Editing a minibinder against a DUF7673 domain-containing protein

The target is a DUF7673 domain-containing protein from Betaproteobacteria.

Target sequence: MDRERTEAHRQLPAIRAAGVEALKRLLAVAQGNSGQCRYVAGFLLGLYNGDRFKVDLTDFRCLDRKIFLDCIAVLAMDYQPEKEVHCYFDDGGKIWEQLARDWNIPDYSLAKTGDQ

Starting binder sequence: VASDFDLDDPNLDVVELFRRLAAREEEVKARFRAAFEALGAAEEGMRQLNYLFSLYRDADSSSGAIYENAKRKLRRSFLQLLREYPFVRAVLRQ

Predicted complex (target, then binder):
Amino acid sequence: MDRERTEAHRQLPAIRAAGVEALKRLLAVAQGNSGQCRYVAGFLLGLYNGDRFKVDLTDFRCLDRKIFLDCIAVLAMDYQPEKEVHCYFDDGGKIWEQLARDWNIPDYSLAKTGDQ
Amino acid sequence: VASDFDLDDPNLDVVELFRRLAAREEEVKARFRAAFEALGAAEEGMRQLNYLFSLYRDADSSSGAIYENAKRKLRRSFLQLLREYPFVRAVLRQ
């Protein structure tokens, strides 16, 4: 276990650098007002709080390939996190909570059985 | 450094625990690094410890839903660290 984690750790600087750049692009997309923006917002919210915000993985099929690959880069970074995705941005928690409001993303902490 | 905390208490106040650890963060990190180095796990172990301090800082600087999210993740990740590295209990009791 520790040998495999040490090998993965040697790759972390490159994975983190690519993930951070991808994350910046994805946030800009999520704050847009067209097409794929809602799916990207849903993805980012799922990383932030998976108990509240559920991700339908088939939504990735609706993304342009470049946007999809950015999601993969962020997932690779978040697999072994040093901090949360929202913590890469000043006021990140407020930004993410605003994304949920802007897109009216379902919040499952408010739902009862069967509601959606 | 945190010998008065019951780490098996289901009501463990992880935010208060990390407030105390953060007050002596460099000393705490040095102790943990030495222990992780003995296991050949210093890079990964210190990554996890730094992540826990990051979660604490997110909680400490937040309120409402943001605070609750950070607290939940801090508890989950700390309990995972204890499970993966049992020696952590001994370091915290020093």

All structures here are computed, and every statement about binding is a prediction drawn from a modeled interface, not a measurement.

Step 1 applies E43Y/Y85E to the starting design, which serves as the baseline. Binder E43, in helix 3, packs on target H9, while binder Y85, in a loop, only grazes target R5. For binding to the target, the pair is predicted to be severely detrimental. The variant has no reliable bound pose, so its contacts cannot be read. A bulky ring may fit poorly beside H9, or losing the ring at 85 may unsettle the binder, but the two effects cannot be separated.

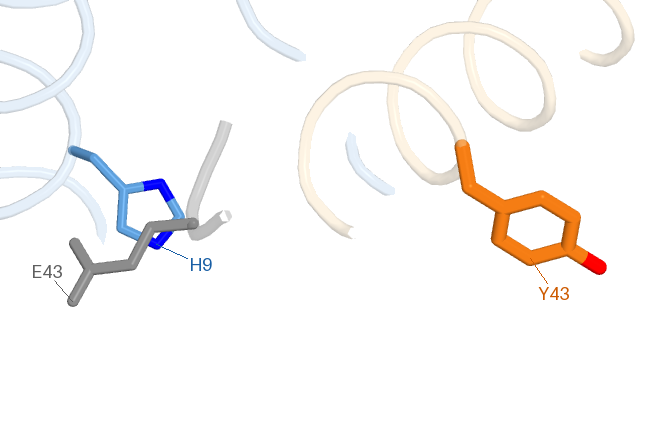
E43Y beside target H9, with the variant laid onto the earlier design's pose; the old side chain is gray, the new one orange and target residues blue. The close-ups each come from a single predicted structure, whose polar contacts are dashed; the description keeps to bonds found in a majority of the models.

Step 2 is E84I. The binder's E84, in helix 4, makes only glancing contact with target R5. Predicted binding strength for the variant seems about level with the baseline, and the edit is not kept. I84 has no lasting contact with the target, while binder R76 gains a salt bridge to target D51. The old glutamate probably contributes little.

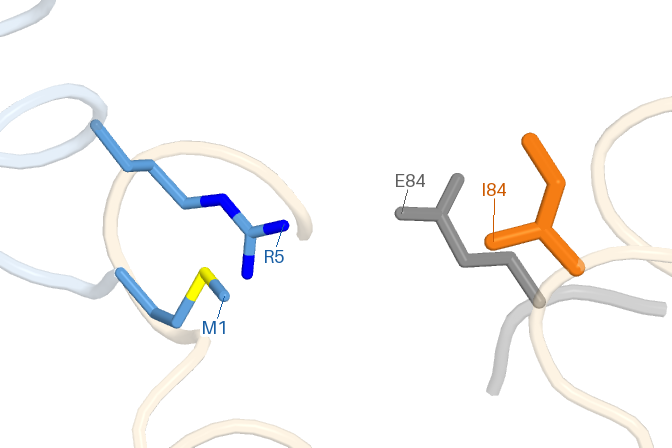
E84I, shown with target M1 and R5.

Step 3 is Y51I. Binder Y51, in helix 3, lies against target P81, E82, K83 and E84 and hydrogen bonds to that E84. Given this edit, predicted binding drops sharply, and the model cannot place the binder with confidence. Isoleucine has neither the broad ring nor the hydroxyl of tyrosine, so it likely can neither cover this target loop nor bond to it.

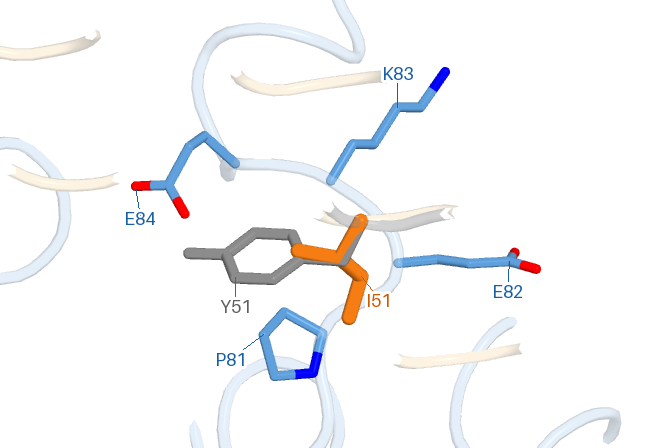
Y51I with target P81, E82, K83 and E84, the variant laid onto the earlier design's pose.

Step 4 is K73A. Binder K73, in helix 4, hydrogen bonds to the backbone of target L47 and Y48, and both packs on and forms a salt bridge with target E84. For binding to the target, K73A is predicted to be highly detrimental. No dependable pose emerges. The lysine's amino group seems well suited to a spot lined by backbone carbonyls and a carboxylate, and alanine offers neither the reach nor the charge.

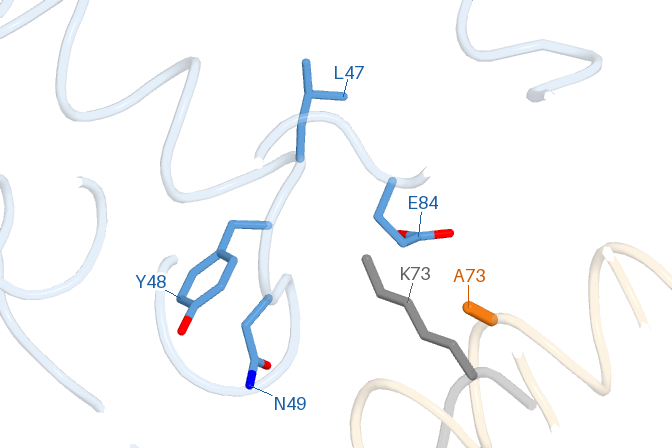
K73A, shown with target L47, Y48, N49 and E84.

Step 5 is D58E. Binder D58, in helix 3, hydrogen bonds to target H86 and packs on target C87. Predicted binding strength for the variant seems higher than for the baseline, so it becomes the new baseline. E58 keeps the hydrogen bond and now packs on H86 in place of C87, and binder S54 gains a hydrogen bond to the backbone of target E82. The extra methylene may let the same acidic group meet the histidine while the helix sits more comfortably against the neighboring loop.

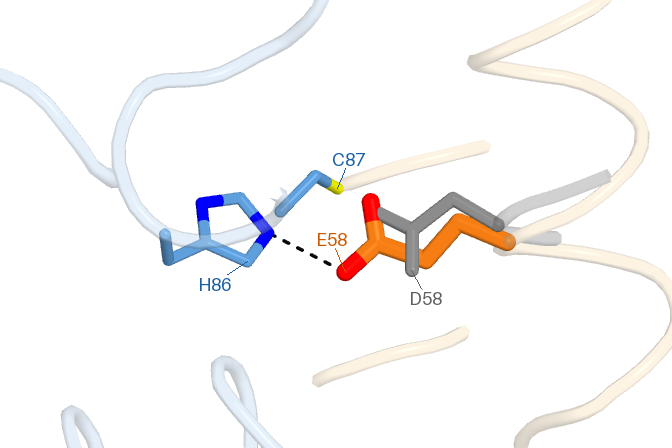
D58E, shown with target H86 and C87.

Step 6 is R47Q. Binder R47, in helix 3, packs on target Q80 and hydrogen bonds to the backbone of target P81, but also lies near the like-charged target R16. With this edit, modeled binding falls steeply. Q47 still packs on Q80, and its hydrogen bond goes to the backbone of Q80 instead. Binder E44 gains packing and a salt bridge with target R5, while binder I66 loses its packing on target E97. The arginine's reach to P81 may help seat the whole binder, and that appears to outweigh any repulsion from R16.

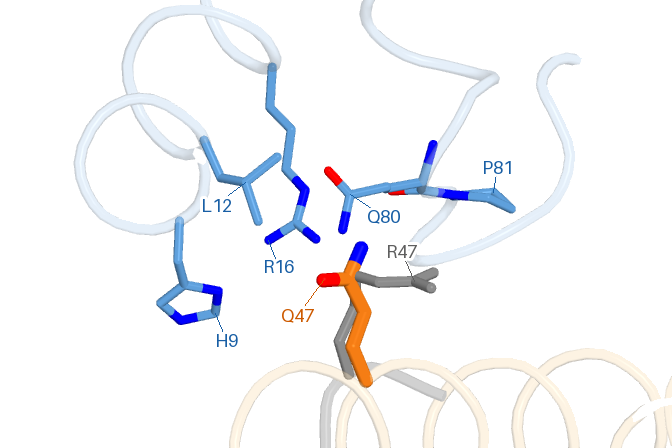
R47Q, shown with target H9, L12, R16, Q80 and P81.

Step 7 is E43T/N69F. Binder E43 rests on target H9. Binder N69, in helix 4, hydrogen bonds to the backbone of target Y48 and to target N49, on which it also packs. For binding to the target, the combination is expected to be very detrimental. The model finds no convincing placement. Phenylalanine cannot make the asparagine's hydrogen bonds, and threonine is shorter than glutamate and less favorable in a helix, so either edit could be responsible.

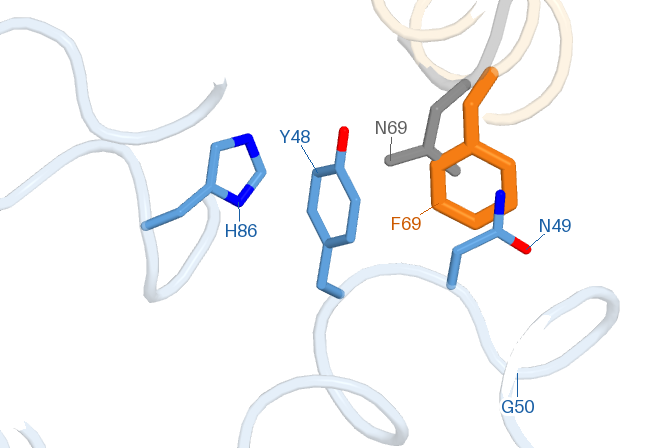
N69F with target Y48, N49, G50 and H86, the variant laid onto the earlier design's pose.

Step 8 is L39R/A65P. Binder L39, in helix 2, has no stable contact with the target, and binder A65, in helix 4, just brushes target Y48, R52 and E97. Computed binding strength for the variant seems higher than for the baseline, and both edits are carried forward. R39 stays off the target, while P65 packs on E97. Proline often suits the first turn of a helix, and here it may steady the start of helix 4 while adding contact surface. The arginine could also help indirectly, so neither edit can claim the gain alone.

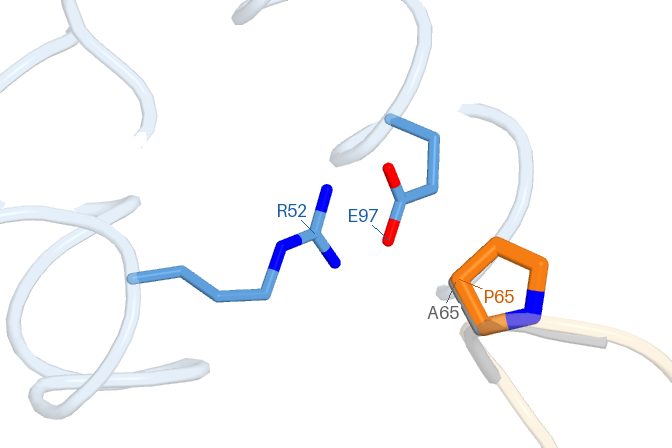
A65P, shown with target R52 and E97.

Step 9 is N69R. In the baseline, binder N69 still bonds to target N49 and the Y48 backbone. Predicted binding, given N69R, drops a long way, and no trustworthy pose remains. Arginine can donate hydrogen bonds, so that ability alone is evidently not enough. Like the phenylalanine in step 7, it is much larger than asparagine, which suggests a site suited to a compact amide that can both donate and accept.

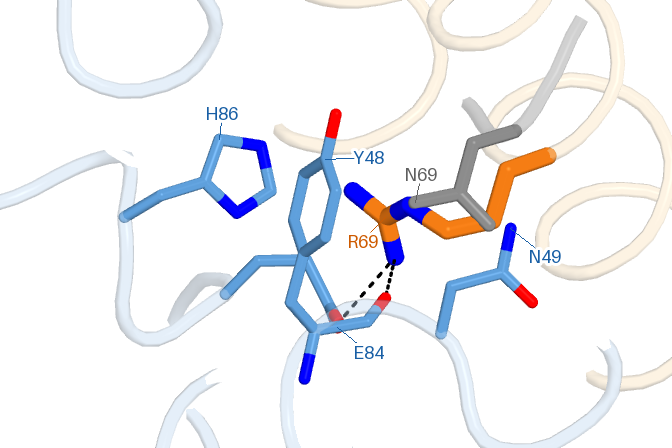
N69R, shown with target Y48, N49, E84 and H86.

Step 10 is L17V, in binder helix 1, where the leucine makes no sustained contact with the target. For binding to the target, L17V is predicted to be roughly neutral, and the baseline stands. V17 does not engage the target either. A modest hydrophobic swap away from the interface appears to be tolerated.

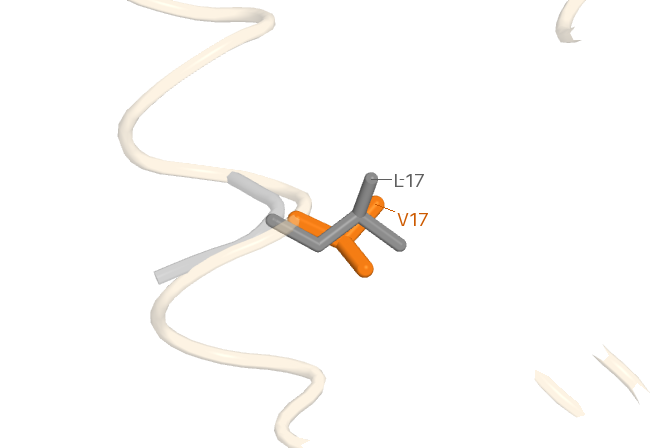
L17V, with no target residue close enough to be drawn.

Step 11 is S54P/S63D. Binder S54, in helix 3, hydrogen bonds to the backbone of target E82 and packs on target K83. Binder S63 sits in a loop without regular target contact. Predicted binding strength for the variant seems far lower than for the baseline. Neither new residue holds a contact with the target. Binder N69 loses its bond to the Y48 backbone and its packing on N49, while binder N69 and K73 now pack on target Y48 and binder R72 on target D51. Proline removes the serine hydroxyl and may distort helix 3, making it the likelier cause, though S63D is not tested separately.

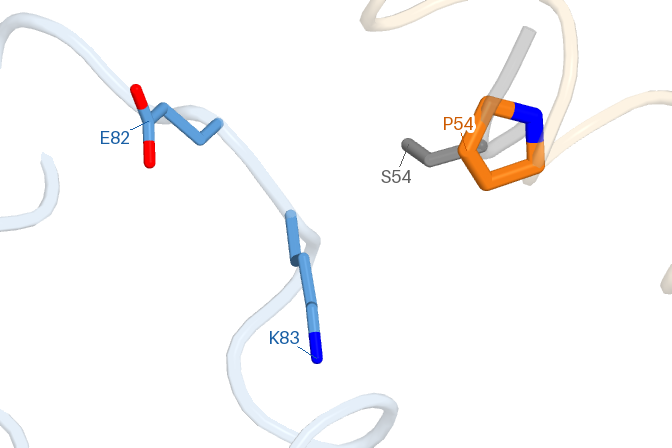
S54P, shown with target E82 and K83.

Step 12 is E43P, this time with no accompanying edit at the binder position that packs on target H9. Binding to the target, given E43P, is computed to drop heavily. P43 makes no steady target contact, and binder S54 loses its bond to the E82 backbone. Losing the H9 contact may matter, and proline may also shift helix 3. Tyrosine and threonine here likewise appear in variants with much poorer predictions, although each comes with a second edit.

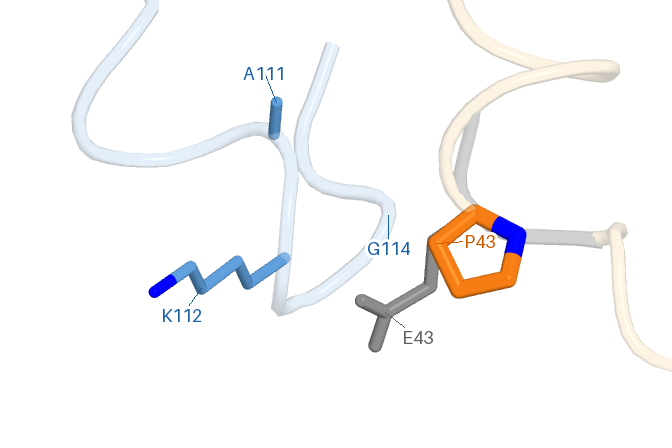
E43P with target A111, K112 and G114, the old binder laid onto the new pose.

Step 13 is E58D/R72F. Binder E58 bonds to and packs on target H86. Binder R72, in helix 4, hydrogen bonds to target N49 and forms a salt bridge with target D51. For binding to the target, these edits are predicted to be strongly detrimental. The bound arrangement becomes too uncertain to interpret. E58D undoes step 5, but earlier designs with D58 still have a defined pose. That points toward R72F, whose nonpolar ring can replace neither polar interaction, although it is never tried alone.

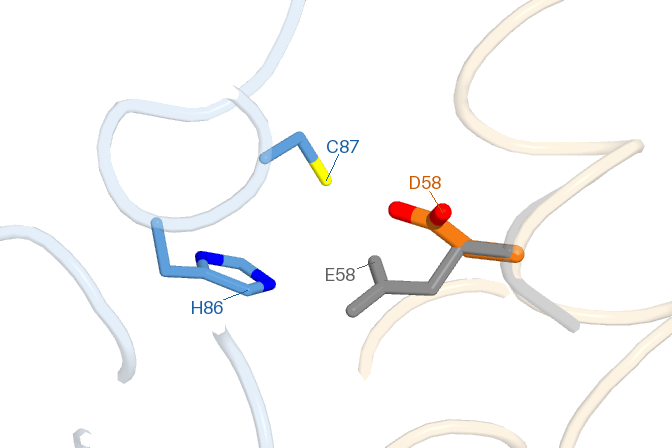
E58D with target H86 and C87, the variant laid onto the earlier design's pose.

Step 14 is Y51L/E58D. Binder Y51 covers the target loop from P81 to E84, and binder E58 engages target H86. Modeled binding strength for the variant seems much lower than for the baseline. L51 packs only on E82 and K83, without the hydrogen bond to E84. D58 keeps its bond to H86 and returns to packing on C87. Binder S54 loses its bond to the E82 backbone, and binder N69 gains packing on target Y48. Both edits probably contribute, since aspartate is the less favored residue in step 5 and leucine, like the isoleucine in step 3, lacks the tyrosine's ring and hydroxyl.

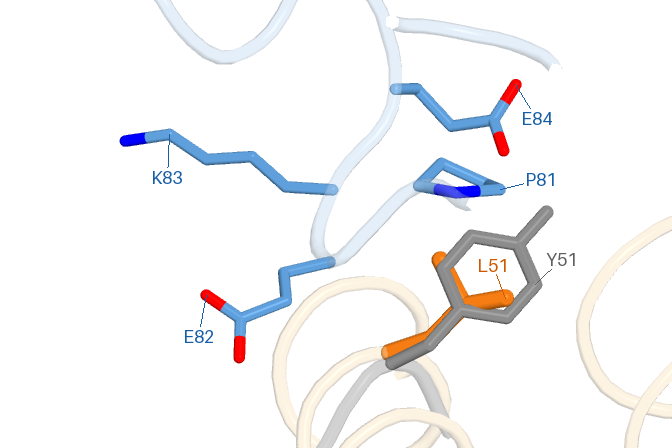
Y51L, shown with target P81, E82, K83 and E84.

Step 15 is S3A, in a loop near the binder's N terminus, where the serine has no persistent target contact. With S3A, predicted binding stays about level, and the edit is not adopted. A3 also stays off the target, so the lost hydroxyl probably has no role at the interface.

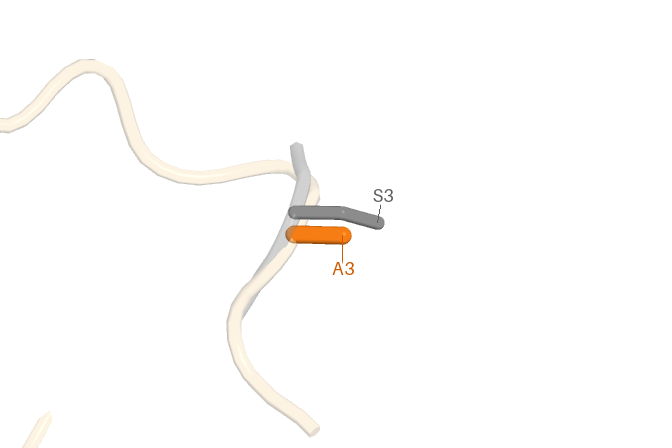
S3A, with no target residue near enough to be shown.

Step 16 is E26A. Binder E26, in helix 2, has no consistent contact with the target. For binding to the target, E26A is predicted to be beneficial, and it joins the baseline. A26 makes no steady contact either, so the contacts do not explain the gain. Alanine's preference for helices or the removal of a negative charge might play a part.

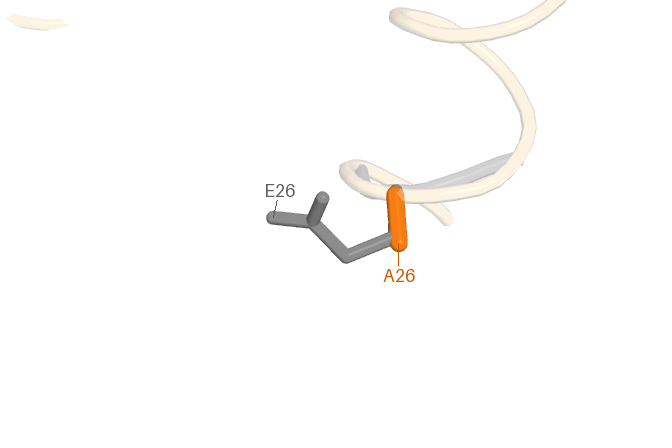
E26A, with no target residue within drawing range.

Step 17 is E44S. In the baseline, binder E44, in helix 3, hydrogen bonds to and packs on target H9. Expected binding strength for the variant seems lower than for the baseline, and the edit is dropped. S44 has no lasting target contact, and the bond from binder S54 to the E82 backbone disappears. Serine is probably too short to reach H9, which may loosen this end of helix 3.

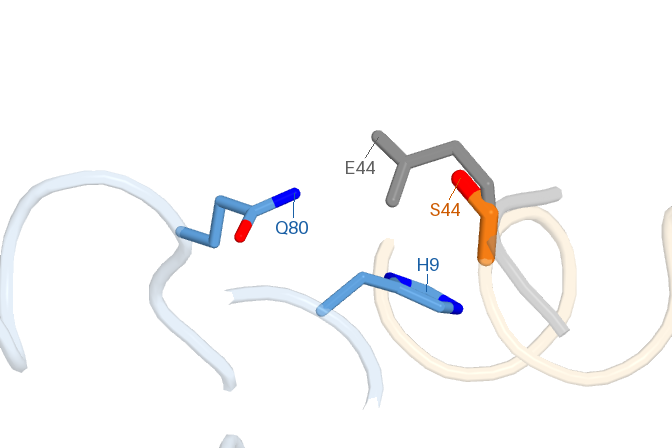
E44S, shown with target H9 and Q80.

The best design overall is the baseline from step 16, carrying E26A/L39R/D58E/A65P. It is predicted to bind far better than the starting design, and its interface is modeled with confidence.

Final binder sequence: VASDFDLDDPNLDVVELFRRLAAREAEVKARFRAAFEARGAAEEGMRQLNYLFSLYREADSSSGPIYENAKRKLRRSFLQLLREYPFVRAVLRQ

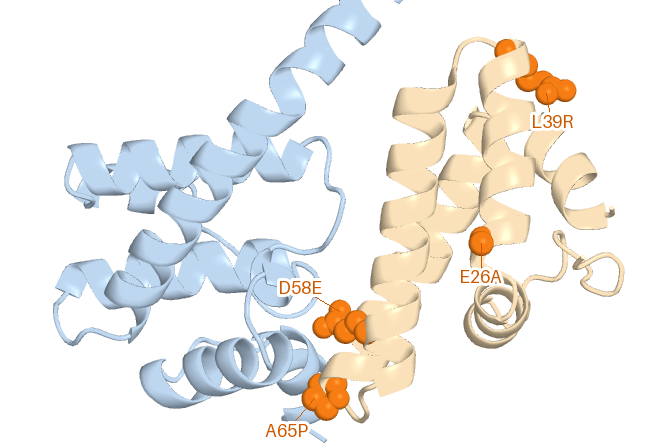
The whole final complex, with the target pale blue, the binder pale orange and side chains that differ from the start as orange spheres.

The predictions favor a binder that meets this target through helices 3 and 4, largely with polar side chains of the right length. On helix 3, they favor glutamates at 43 and 44 against target H9, a long arginine at 47 reaching target Q80 and P81, and tyrosine at 51 across the target loop from P81 to E84. Serine at 54 bonds to that loop's backbone, L55 packs on target E84, and glutamate suits target H86 better than aspartate at 58.

On helix 4, the predictions favor a compact asparagine at 69 for target Y48 and N49, lysine at 73 for target E84 and the L47 and Y48 backbone, and probably arginine at 72 for target N49 and D51. Binder P65, which arrives together with R39, packs on target E97, and binder I66 lies against target G93, K94 and E97.

The models disfavor shortening binder residues 44, 47, 58 or 73, an aliphatic side chain at 51, a bulky one at 69, and proline at 43 or, less certainly, at 54. The edits tried at binder positions 3, 17 and 84 make little predicted difference, while alanine at 26 is favored despite having no steady contact with the target.